A valine on one helix of the target, a helix-turn-helix domain-containing protein from Listeria, offers a small hydrophobic knob among threonine, lysine and serine neighbours. The binder that covers it is a nanobody.

Target sequence: MTKRKIDIKLNELLYKKNMSLTKLSVLTGIEIARLSELANNKKKSIYLEHICKIAEVLEIEDIQDFFQLERDEQLNYKEKKKQNYDDK

Starting nanobody sequence: QVQLVESGGGLVQAGGSLRLSCTASGRTFSKINIAWFRQAPGKERDRVSAIDKDGEGTWYHDSVKGRFTISRDNAKNTVYLQMNSLKPEDTAVYYCAAFGDDDDYYYGDKYYWGQGTQVTVSS

Folding the sequences together gives this model.
């Protein structure tokens, strides 16, 4: 049975939309600490209403823009280490 | 560090108006965002409104939309909360809080609080 995890793509969305975390906090009414925890994947739970508020502000239509369901840890680590590090 | 002083609270009749002021000391005011919170006795502190550092982004809790207006005057280092059509349920201690783009680097996800000002709306 292949283990799975969810990756939250908030920082990527902010970059694409040229929006700061602080500005998002103002516009959504979500506390900055909560957004920081979400952006850094520090919590295992989220409020669905927060996703809705963020989507309204960022004009996101597809839930897949927030989340990526990943297979096991090794695939994630392999892609992170080899493909993206050298391009920067 | 930023220091915040609230003023403008008081006792007012229902339907009346008050303007709260939040004055910051120091030169960092143009780099910070301000939120107003309120806390009624026995209740949690709730965010009422917020304004970003450039004054373009604002937010209001649904319970105050259309009645409250947030604004800032960077020349005076002051954020205002104009409160109109006040109701008894608006009675609370109102706090201003600073957050965000401060040169003090540790504090990106924390609030710096003022001491609060009491607003009492009589029915």
């Amino acid at each position: 049975m292949t283990k799975r995890k969810i990756d939250i793509k908030l920082n990527e969305l902010l970059y694409k939309k040229n929006m700061s975390l602080t500005k998002l906090s103002v516009l959504t009414g979500i506390e900055i600490a909560r957004l920081s925890e979400l952006a850094n994947n520090k919590k295992k739970s989220i409020y669905l209403e927060h996703i809705c508020k963020i989507a309204e502000v960022l004009e996101i239509e597809d839930i897949q823009d927030f989340f990526q369901l990943e297979r096991d840890e090794q695939l994630n680590y392999k892609e992170k280490k080899k493909q993206n590090y050298d391009d920067k | 560090q930023v220091q915040l002083v609230e003023s403008g609270g008081g006792l007012v009749q229902a339907g009346g108006s008050l303007r709260l002021s939040c004055t910051a000391s120091g030169r960092t005011f143009s780099k910070i965002n301000i939120a107003w919170f309120r806390q009624a006795p026995g209740k949690e502190r709730d965010r009422v409104s917020a304004i970003d550092k450039d004054g373009e982004g604002t937010w209001y809790h649904d319970s105050v939309k259309g009645r409250f207006t947030i604004s800032r005057d960077n020349a005076k280092n002051t954020v205002y909360l104009q409160m109109n059509s006040l109701k008894p349920e608006d009675t609370a201690v109102y706090y201003c809080a600073a957050f965000g783009d401060d040169d003090d680097y540790y504090y990106g996800d924390k609030y710096y609080w003022g001491q609060g000002t009491q607003v009492t709306v009589s029915s």

All structures and effects described here are predictions from a structural model, plausible but untested by experiment. Residues are numbered sequentially along each chain, without an antibody numbering scheme.

At the start, the binder's Asp52 in CDR2 and Phe99 in CDR3 both rest against that valine, target Val26. Binder Asn33 meets target Thr22, binder Arg47 and Trp59 lie against the region around target Gly29, and binder Asp109 reaches target Ile32 and Ala33. Each step mutates the baseline, meaning the best design so far.

## Step 1: Asp52Gln and Gly108Phe

With Asp52Gln and Gly108Phe together, predicted binding goes down. In the baseline, Asp52 forms a salt bridge with target Lys23, while Gly108 in CDR3 has no lasting contact. The pair removes a charge and adds a large ring, but the variant cannot be placed reliably on the target, and this step alone cannot separate the two effects. Neither mutation is kept.

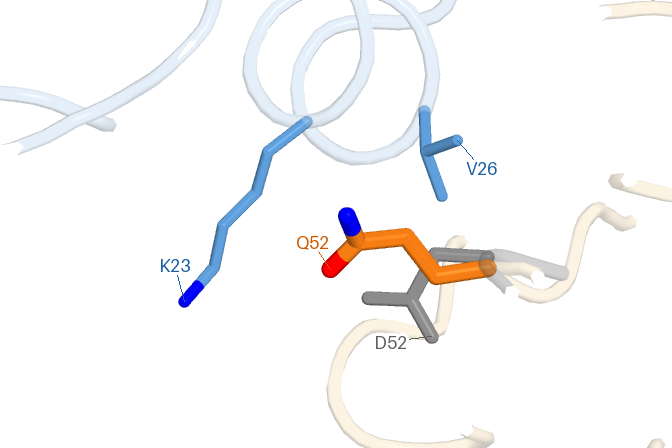
Asp52Gln beside target Lys23 and Val26, with the old side chain in gray, the new one in orange and target residues in blue. Here and below, any dashes link polar atoms that lie close in one sampled model; a bond that most other predictions lack is treated as absent in the text.

## Step 2: Gly57Pro

The Gly57Pro variant looks, in the model, like a worse binder than the baseline. Gly57 in CDR2 only grazes target Val26 and Leu27, and with proline no dependable binding geometry emerges. Proline restricts the backbone and may distort this part of the loop, so glycine stays.

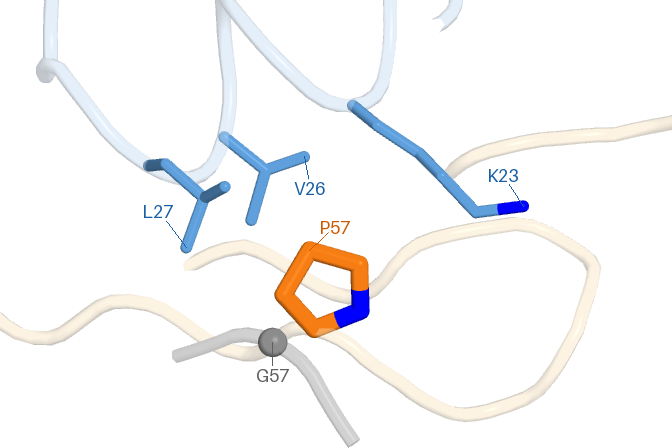
Gly57Pro near target Lys23, Val26 and Leu27.

## Step 3: Asp52Glu and Trp59Tyr

With Asp52Glu and Trp59Tyr in place, predicted binding is far weaker than for the baseline. Both CDR2 mutations are conservative on paper. However, glutamate lengthens the side chain that pairs with target Lys23, and tyrosine shrinks the ring that covers target Thr28 and Gly29. Either could spoil the fit, and the variant's own contacts are uncertain. Both are discarded.

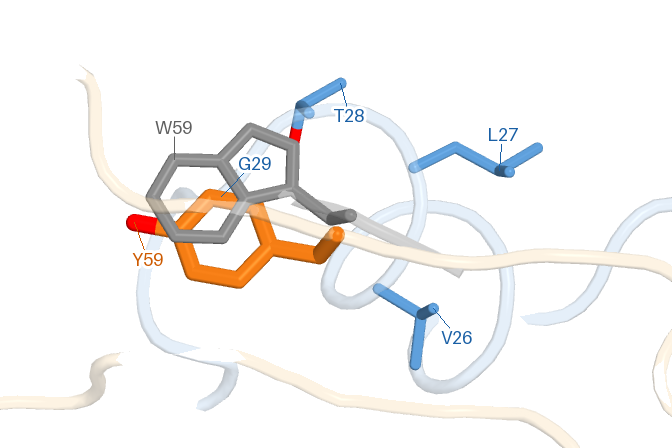
Trp59Tyr beside target Val26, Leu27, Thr28 and Gly29.

## Step 4: Phe99Asn

For Phe99Asn, computed binding to the target is lower. The phenyl ring spans target Thr22, Val26 and Ile32, a largely nonpolar patch. The variant's position is unresolved, but a short, polar amide would probably cover less of this patch and cost more to take out of water. Phe99 is retained.

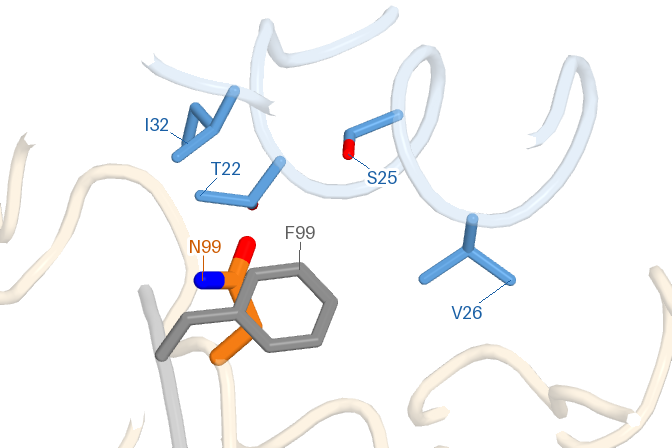
Phe99Asn facing target Thr22, Ser25, Val26 and Ile32.

## Step 5: Phe99Gln

Bearing the Phe99Gln mutation, the nanobody is expected to bind less strongly. Glutamine reaches one methylene farther than asparagine, yet it too gives no trustworthy complex. The two results suggest that the patch around target Val26 needs a broad hydrophobic partner, which extra reach alone does not supply. The baseline stands.

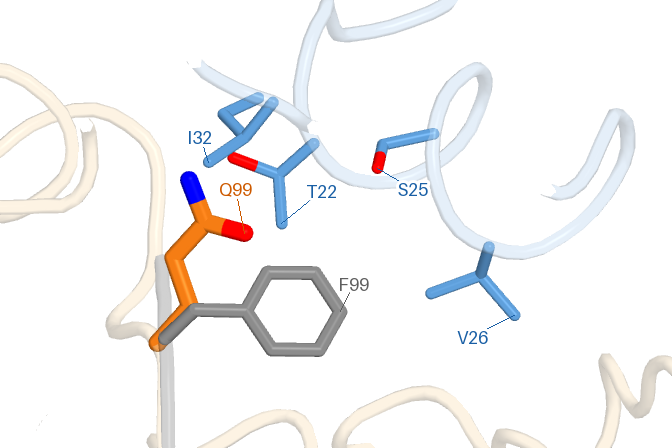
Phe99Gln, overlaid on the baseline pose, with target Thr22, Ser25, Val26 and Ile32.

## Step 6: Thr58Leu

For the Thr58Leu variant, the predicted affinity holds steady. Both side chains at this CDR2 position merely brush target Val26 and Leu27, so the added hydrophobic surface apparently finds little to bury itself against. Binder Arg47 gains a hydrogen bond to the backbone of target Val26, without evident benefit. Threonine stays.

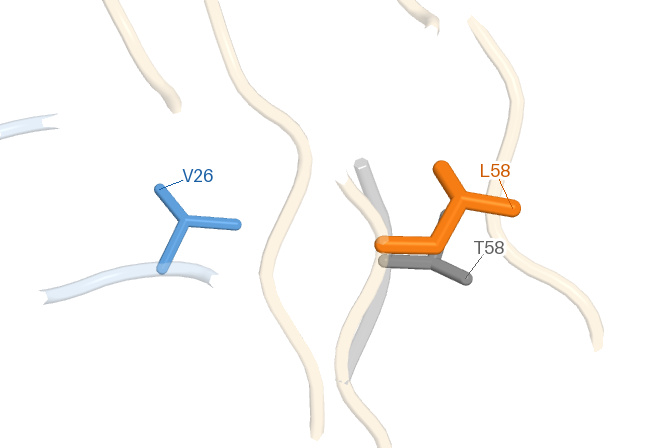
Thr58Leu near target Val26.

## Step 7: Gly57Ile

With Gly57Ile, modelled binding goes down. A bulky, beta-branched residue replaces a glycine at the edge of target Val26 and Leu27, and the complex becomes poorly defined. Those neighbours are hydrophobic, so the likelier problem is crowding or backbone strain. The mutation is dropped.

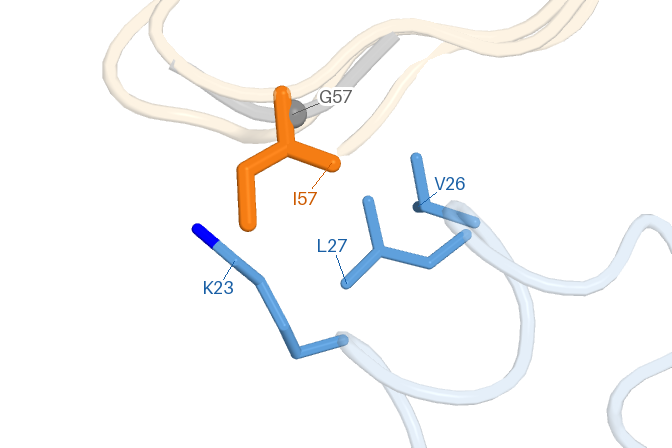
Gly57Ile, overlaid on the baseline pose, with target Lys23, Val26 and Leu27.

## Step 8: Gly57Tyr

The Gly57Tyr variant is predicted to be a poorer binder than the baseline. Tyrosine has neither proline's backbone ring nor isoleucine's beta branch, yet it also leaves the binder without a convincing placement. The position may have too little room for a large side chain beside target Val26 and Leu27. Glycine again remains.

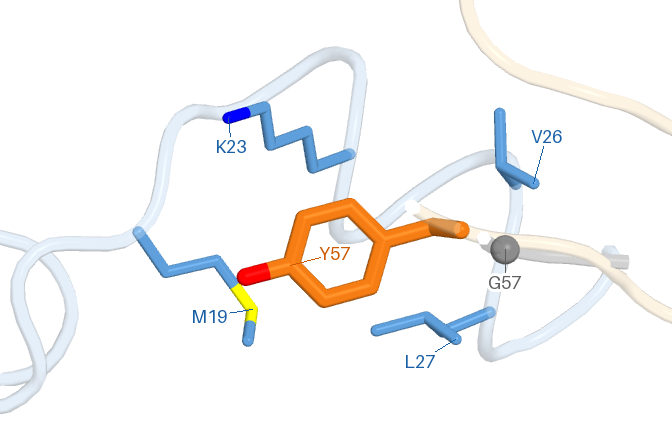
Gly57Tyr among target Met19, Lys23, Val26 and Leu27.

## Step 9: Gly108Phe

With Gly108Phe alone in place, computed binding is about the same as for the baseline. The new ring lies against target Leu21 and Ser36, where glycine had no stable partner. Binder Tyr111 also gains contact with target Glu31, while binder Asp109 loses target Ile32. New contacts thus need not bring a net gain, and the mutation is not kept. Its neutrality points to Asp52Gln, alone or in combination, as the liability in step 1.

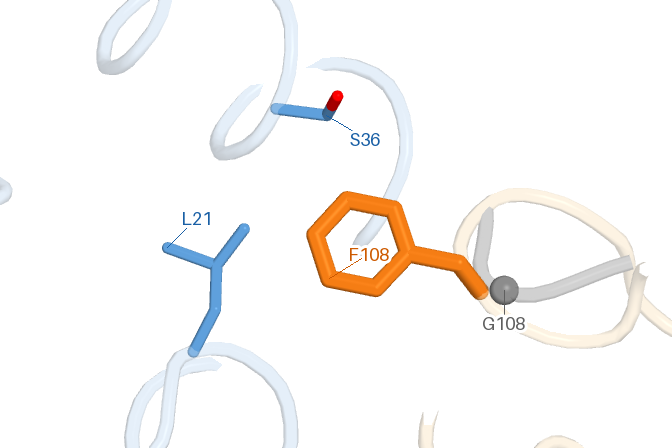
Gly108Phe beside target Leu21 and Ser36.

## Step 10: Trp59Ile

For Trp59Ile, predicted binding is far lower. The flat indole of Trp59 lies over target Thr28 and Gly29, where the absence of a glycine side chain lets a ring approach the backbone. Isoleucine, which yields no reliable arrangement, presumably cannot cover this surface. Losing the indole could also explain step 3. Trp59 is retained.

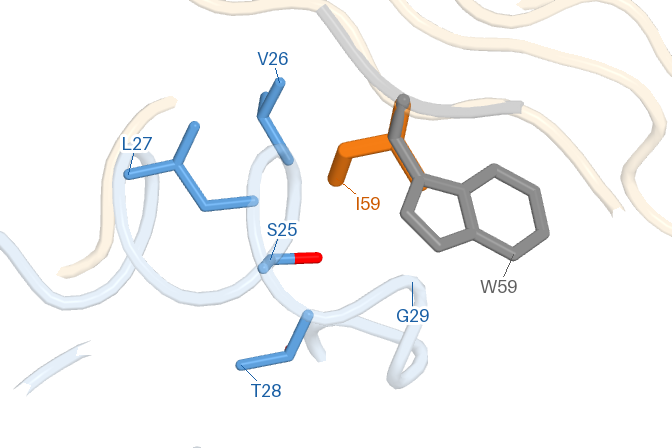
Trp59Ile, overlaid on the baseline pose, with target residues Ser25 through Gly29.

## Step 11: Asn33Ser

Bearing the Asn33Ser mutation, the nanobody is predicted to bind more strongly. Asn33 in CDR1 presses against target Thr22, whereas serine only skims Thr22 and Val26. Elsewhere, the binder's framework residue Arg47 gains a hydrogen bond to target Ser25. A smaller residue at position 33 may allow the surrounding interface to settle more comfortably. Ser33 enters the baseline.

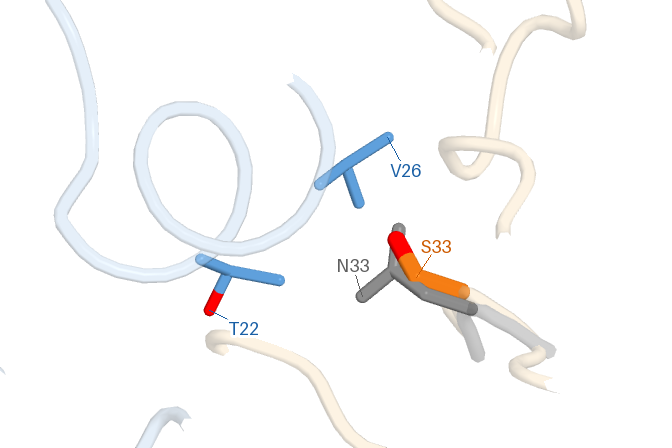
Asn33Ser near target Thr22 and Val26.

## Step 12: Ala50Leu and Asp101Glu

For the variant with Ala50Leu and Asp101Glu, the computed affinity declines sharply. In the baseline, Ala50 in CDR2 already touches target Val26, and Asp101 in CDR3 hydrogen-bonds to target Thr22. Leucine may overfill the first site, or glutamate may overshoot the second. With no credible structure for the variant and no single mutants, the cause remains open. Neither is kept.

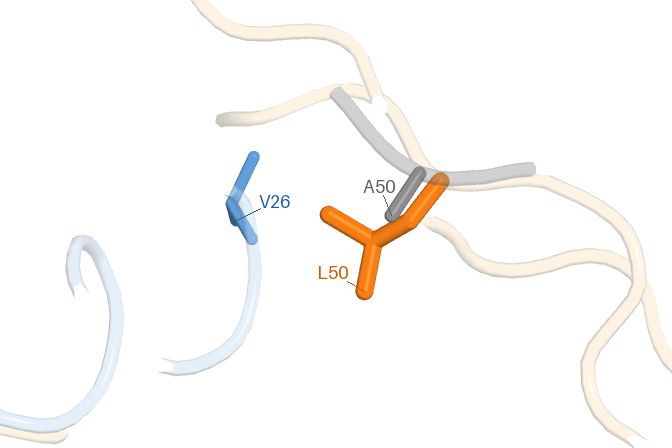
Ala50Leu facing target Val26.

## Step 13: Asp52Thr

With Asp52Thr, predicted binding stays put. Threonine gives up the salt bridge to target Lys23 but rests against that lysine and still meets target Val26. A negative charge here therefore seems dispensable, at least alongside binder Ser33, and charge loss alone is a doubtful explanation for step 1. The baseline keeps Asp52.

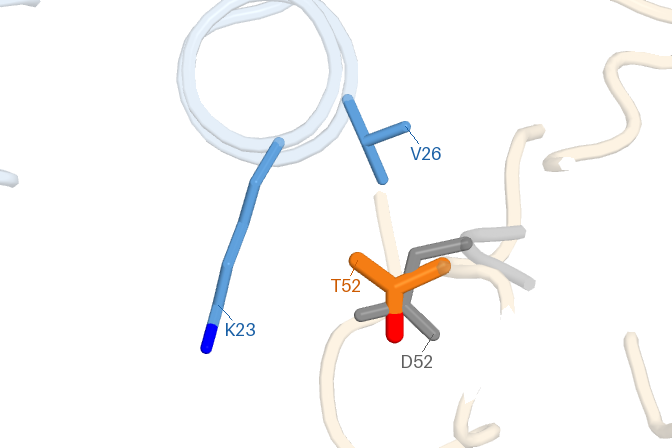
Asp52Thr beside target Lys23 and Val26.

## Step 14: Asp52Tyr and Gly57Ala

The variant with Asp52Tyr and Gly57Ala looks, in the model, like a better binder than the baseline. Tyr52 spreads across target Thr22, Lys23 and Val26 and hydrogen-bonds to target Ser20. Ala57 sits against target Lys23 and Leu27, its methyl apparently fitting where larger residues did not.

Target Lys23 loses its old salt bridge but forms another with binder Asp54, and binder Trp59 now reaches target Val26. More packing with a preserved charge pair plausibly explains the gain, although neither mutation can be credited alone. Both are carried forward.

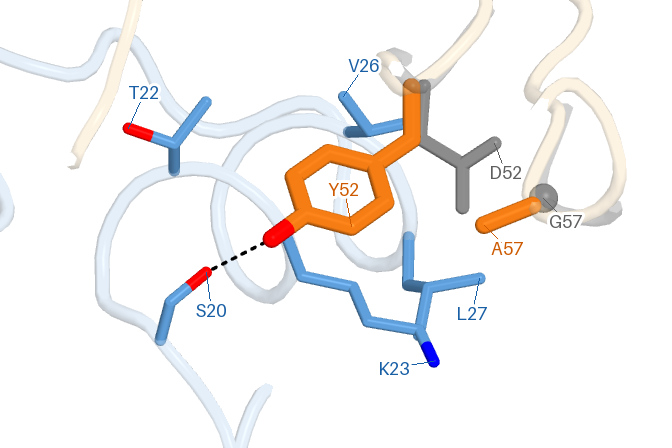
Asp52Tyr and Gly57Ala with target Ser20, Thr22, Lys23, Val26 and Leu27.

## Step 15: Gly100Ser

With Gly100Ser in place, expected binding is about the same as for the new baseline. The backbone of Gly100 in CDR3 hydrogen-bonds to target Thr22, while serine makes only glancing contact there. That bond may contribute little, or its loss may be offset in a way the contacts do not show. Glycine stays.

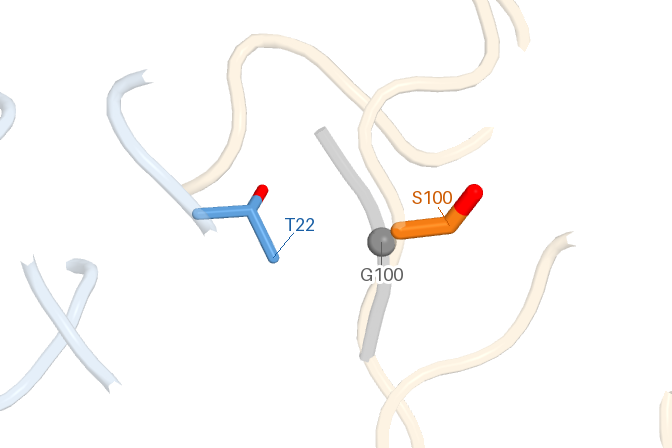
Gly100Ser near target Thr22.

## Step 16: Tyr52Phe

For Tyr52Phe, modelled binding is steady. Removing the hydroxyl eliminates the hydrogen bond to target Ser20, but the ring still covers target Thr22, Lys23 and Val26. This clean comparison suggests that packing matters more here than the polar bond. Tyr52 remains in the baseline.

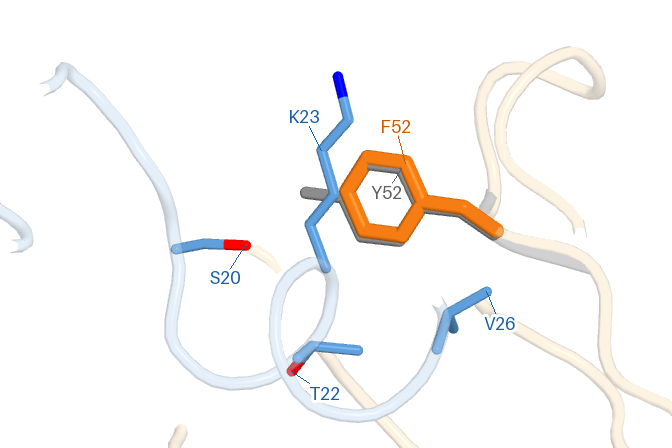
Tyr52Phe with target Ser20, Thr22, Lys23 and Val26.

## Step 17: Ser33Ala

Bearing the Ser33Ala mutation, the nanobody is predicted to bind more strongly. Ser33 now just grazes target Thr22, and alanine lightly touches both Thr22 and Val26. So small a change in contacts hardly explains the result, though removing a hydroxyl may suit the nonpolar surroundings of the valine. Ala33 is adopted.

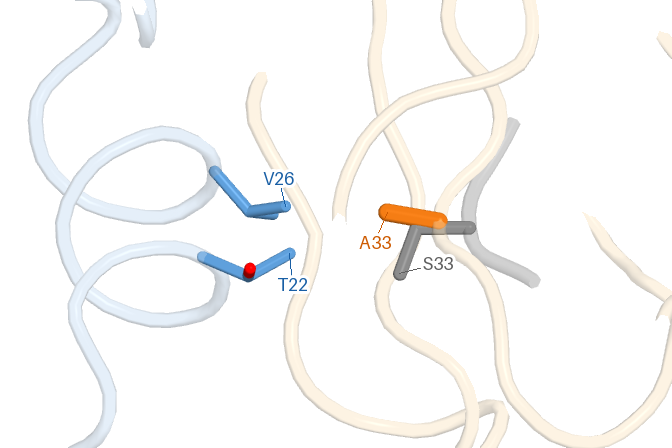
Ser33Ala near target Thr22 and Val26.

## What the target wants

The best design carries Asn33Ala, Asp52Tyr and Gly57Ala, and is predicted to bind far better than the starting nanobody. Confidence in its modelled interface is moderate.

Final sequence: QVQLVESGGGLVQAGGSLRLSCTASGRTFSKIAIAWFRQAPGKERDRVSAIYKDGEATWYHDSVKGRFTISRDNAKNTVYLQMNSLKPEDTAVYYCAAFGDDDDYYYGDKYYWGQGTQVTVSS

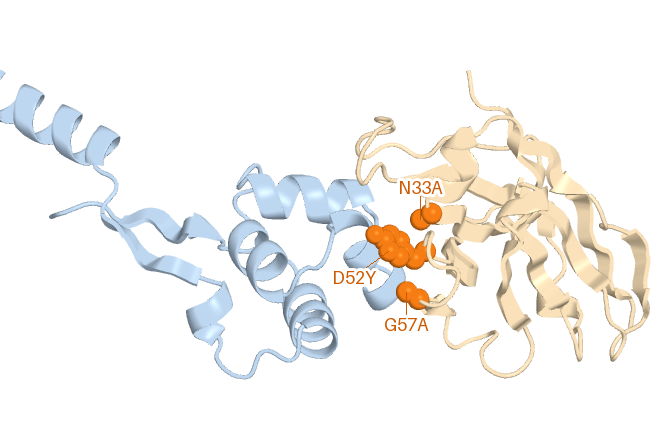
The final complex, with the target in pale blue, the binder in pale orange and the side chains that differ from the start as orange spheres.

The predictions favor a binder that surrounds target Val26 with aromatic rings. Binder Phe99 links that valine to target Thr22 and Ile32, and binder Trp59 links it to target Gly29. At binder position 52, tyrosine and phenylalanine serve about equally, although a ring there is only tested alongside Ala57. Small residues suit the spaces between the rings, with alanine preferred at binder position 33 and accommodated at 50 and 57.

Around this core, binder Arg47 hydrogen-bonds to target Ser25 and the Val26 backbone, binder Asp54 pairs with target Lys23, and binder Asp109 lies against target Ile32, Ala33 and Ser36. None of these three is mutated, so their importance is inferred from contacts alone.

The predictions argue against replacing the binder's Trp59, putting a polar amide at 99, or placing proline or a bulky residue at 57. Enlarging positions 50 and 101 together is also strongly disfavored, while extra hydrophobic bulk at 58 or 108 brings no expected gain.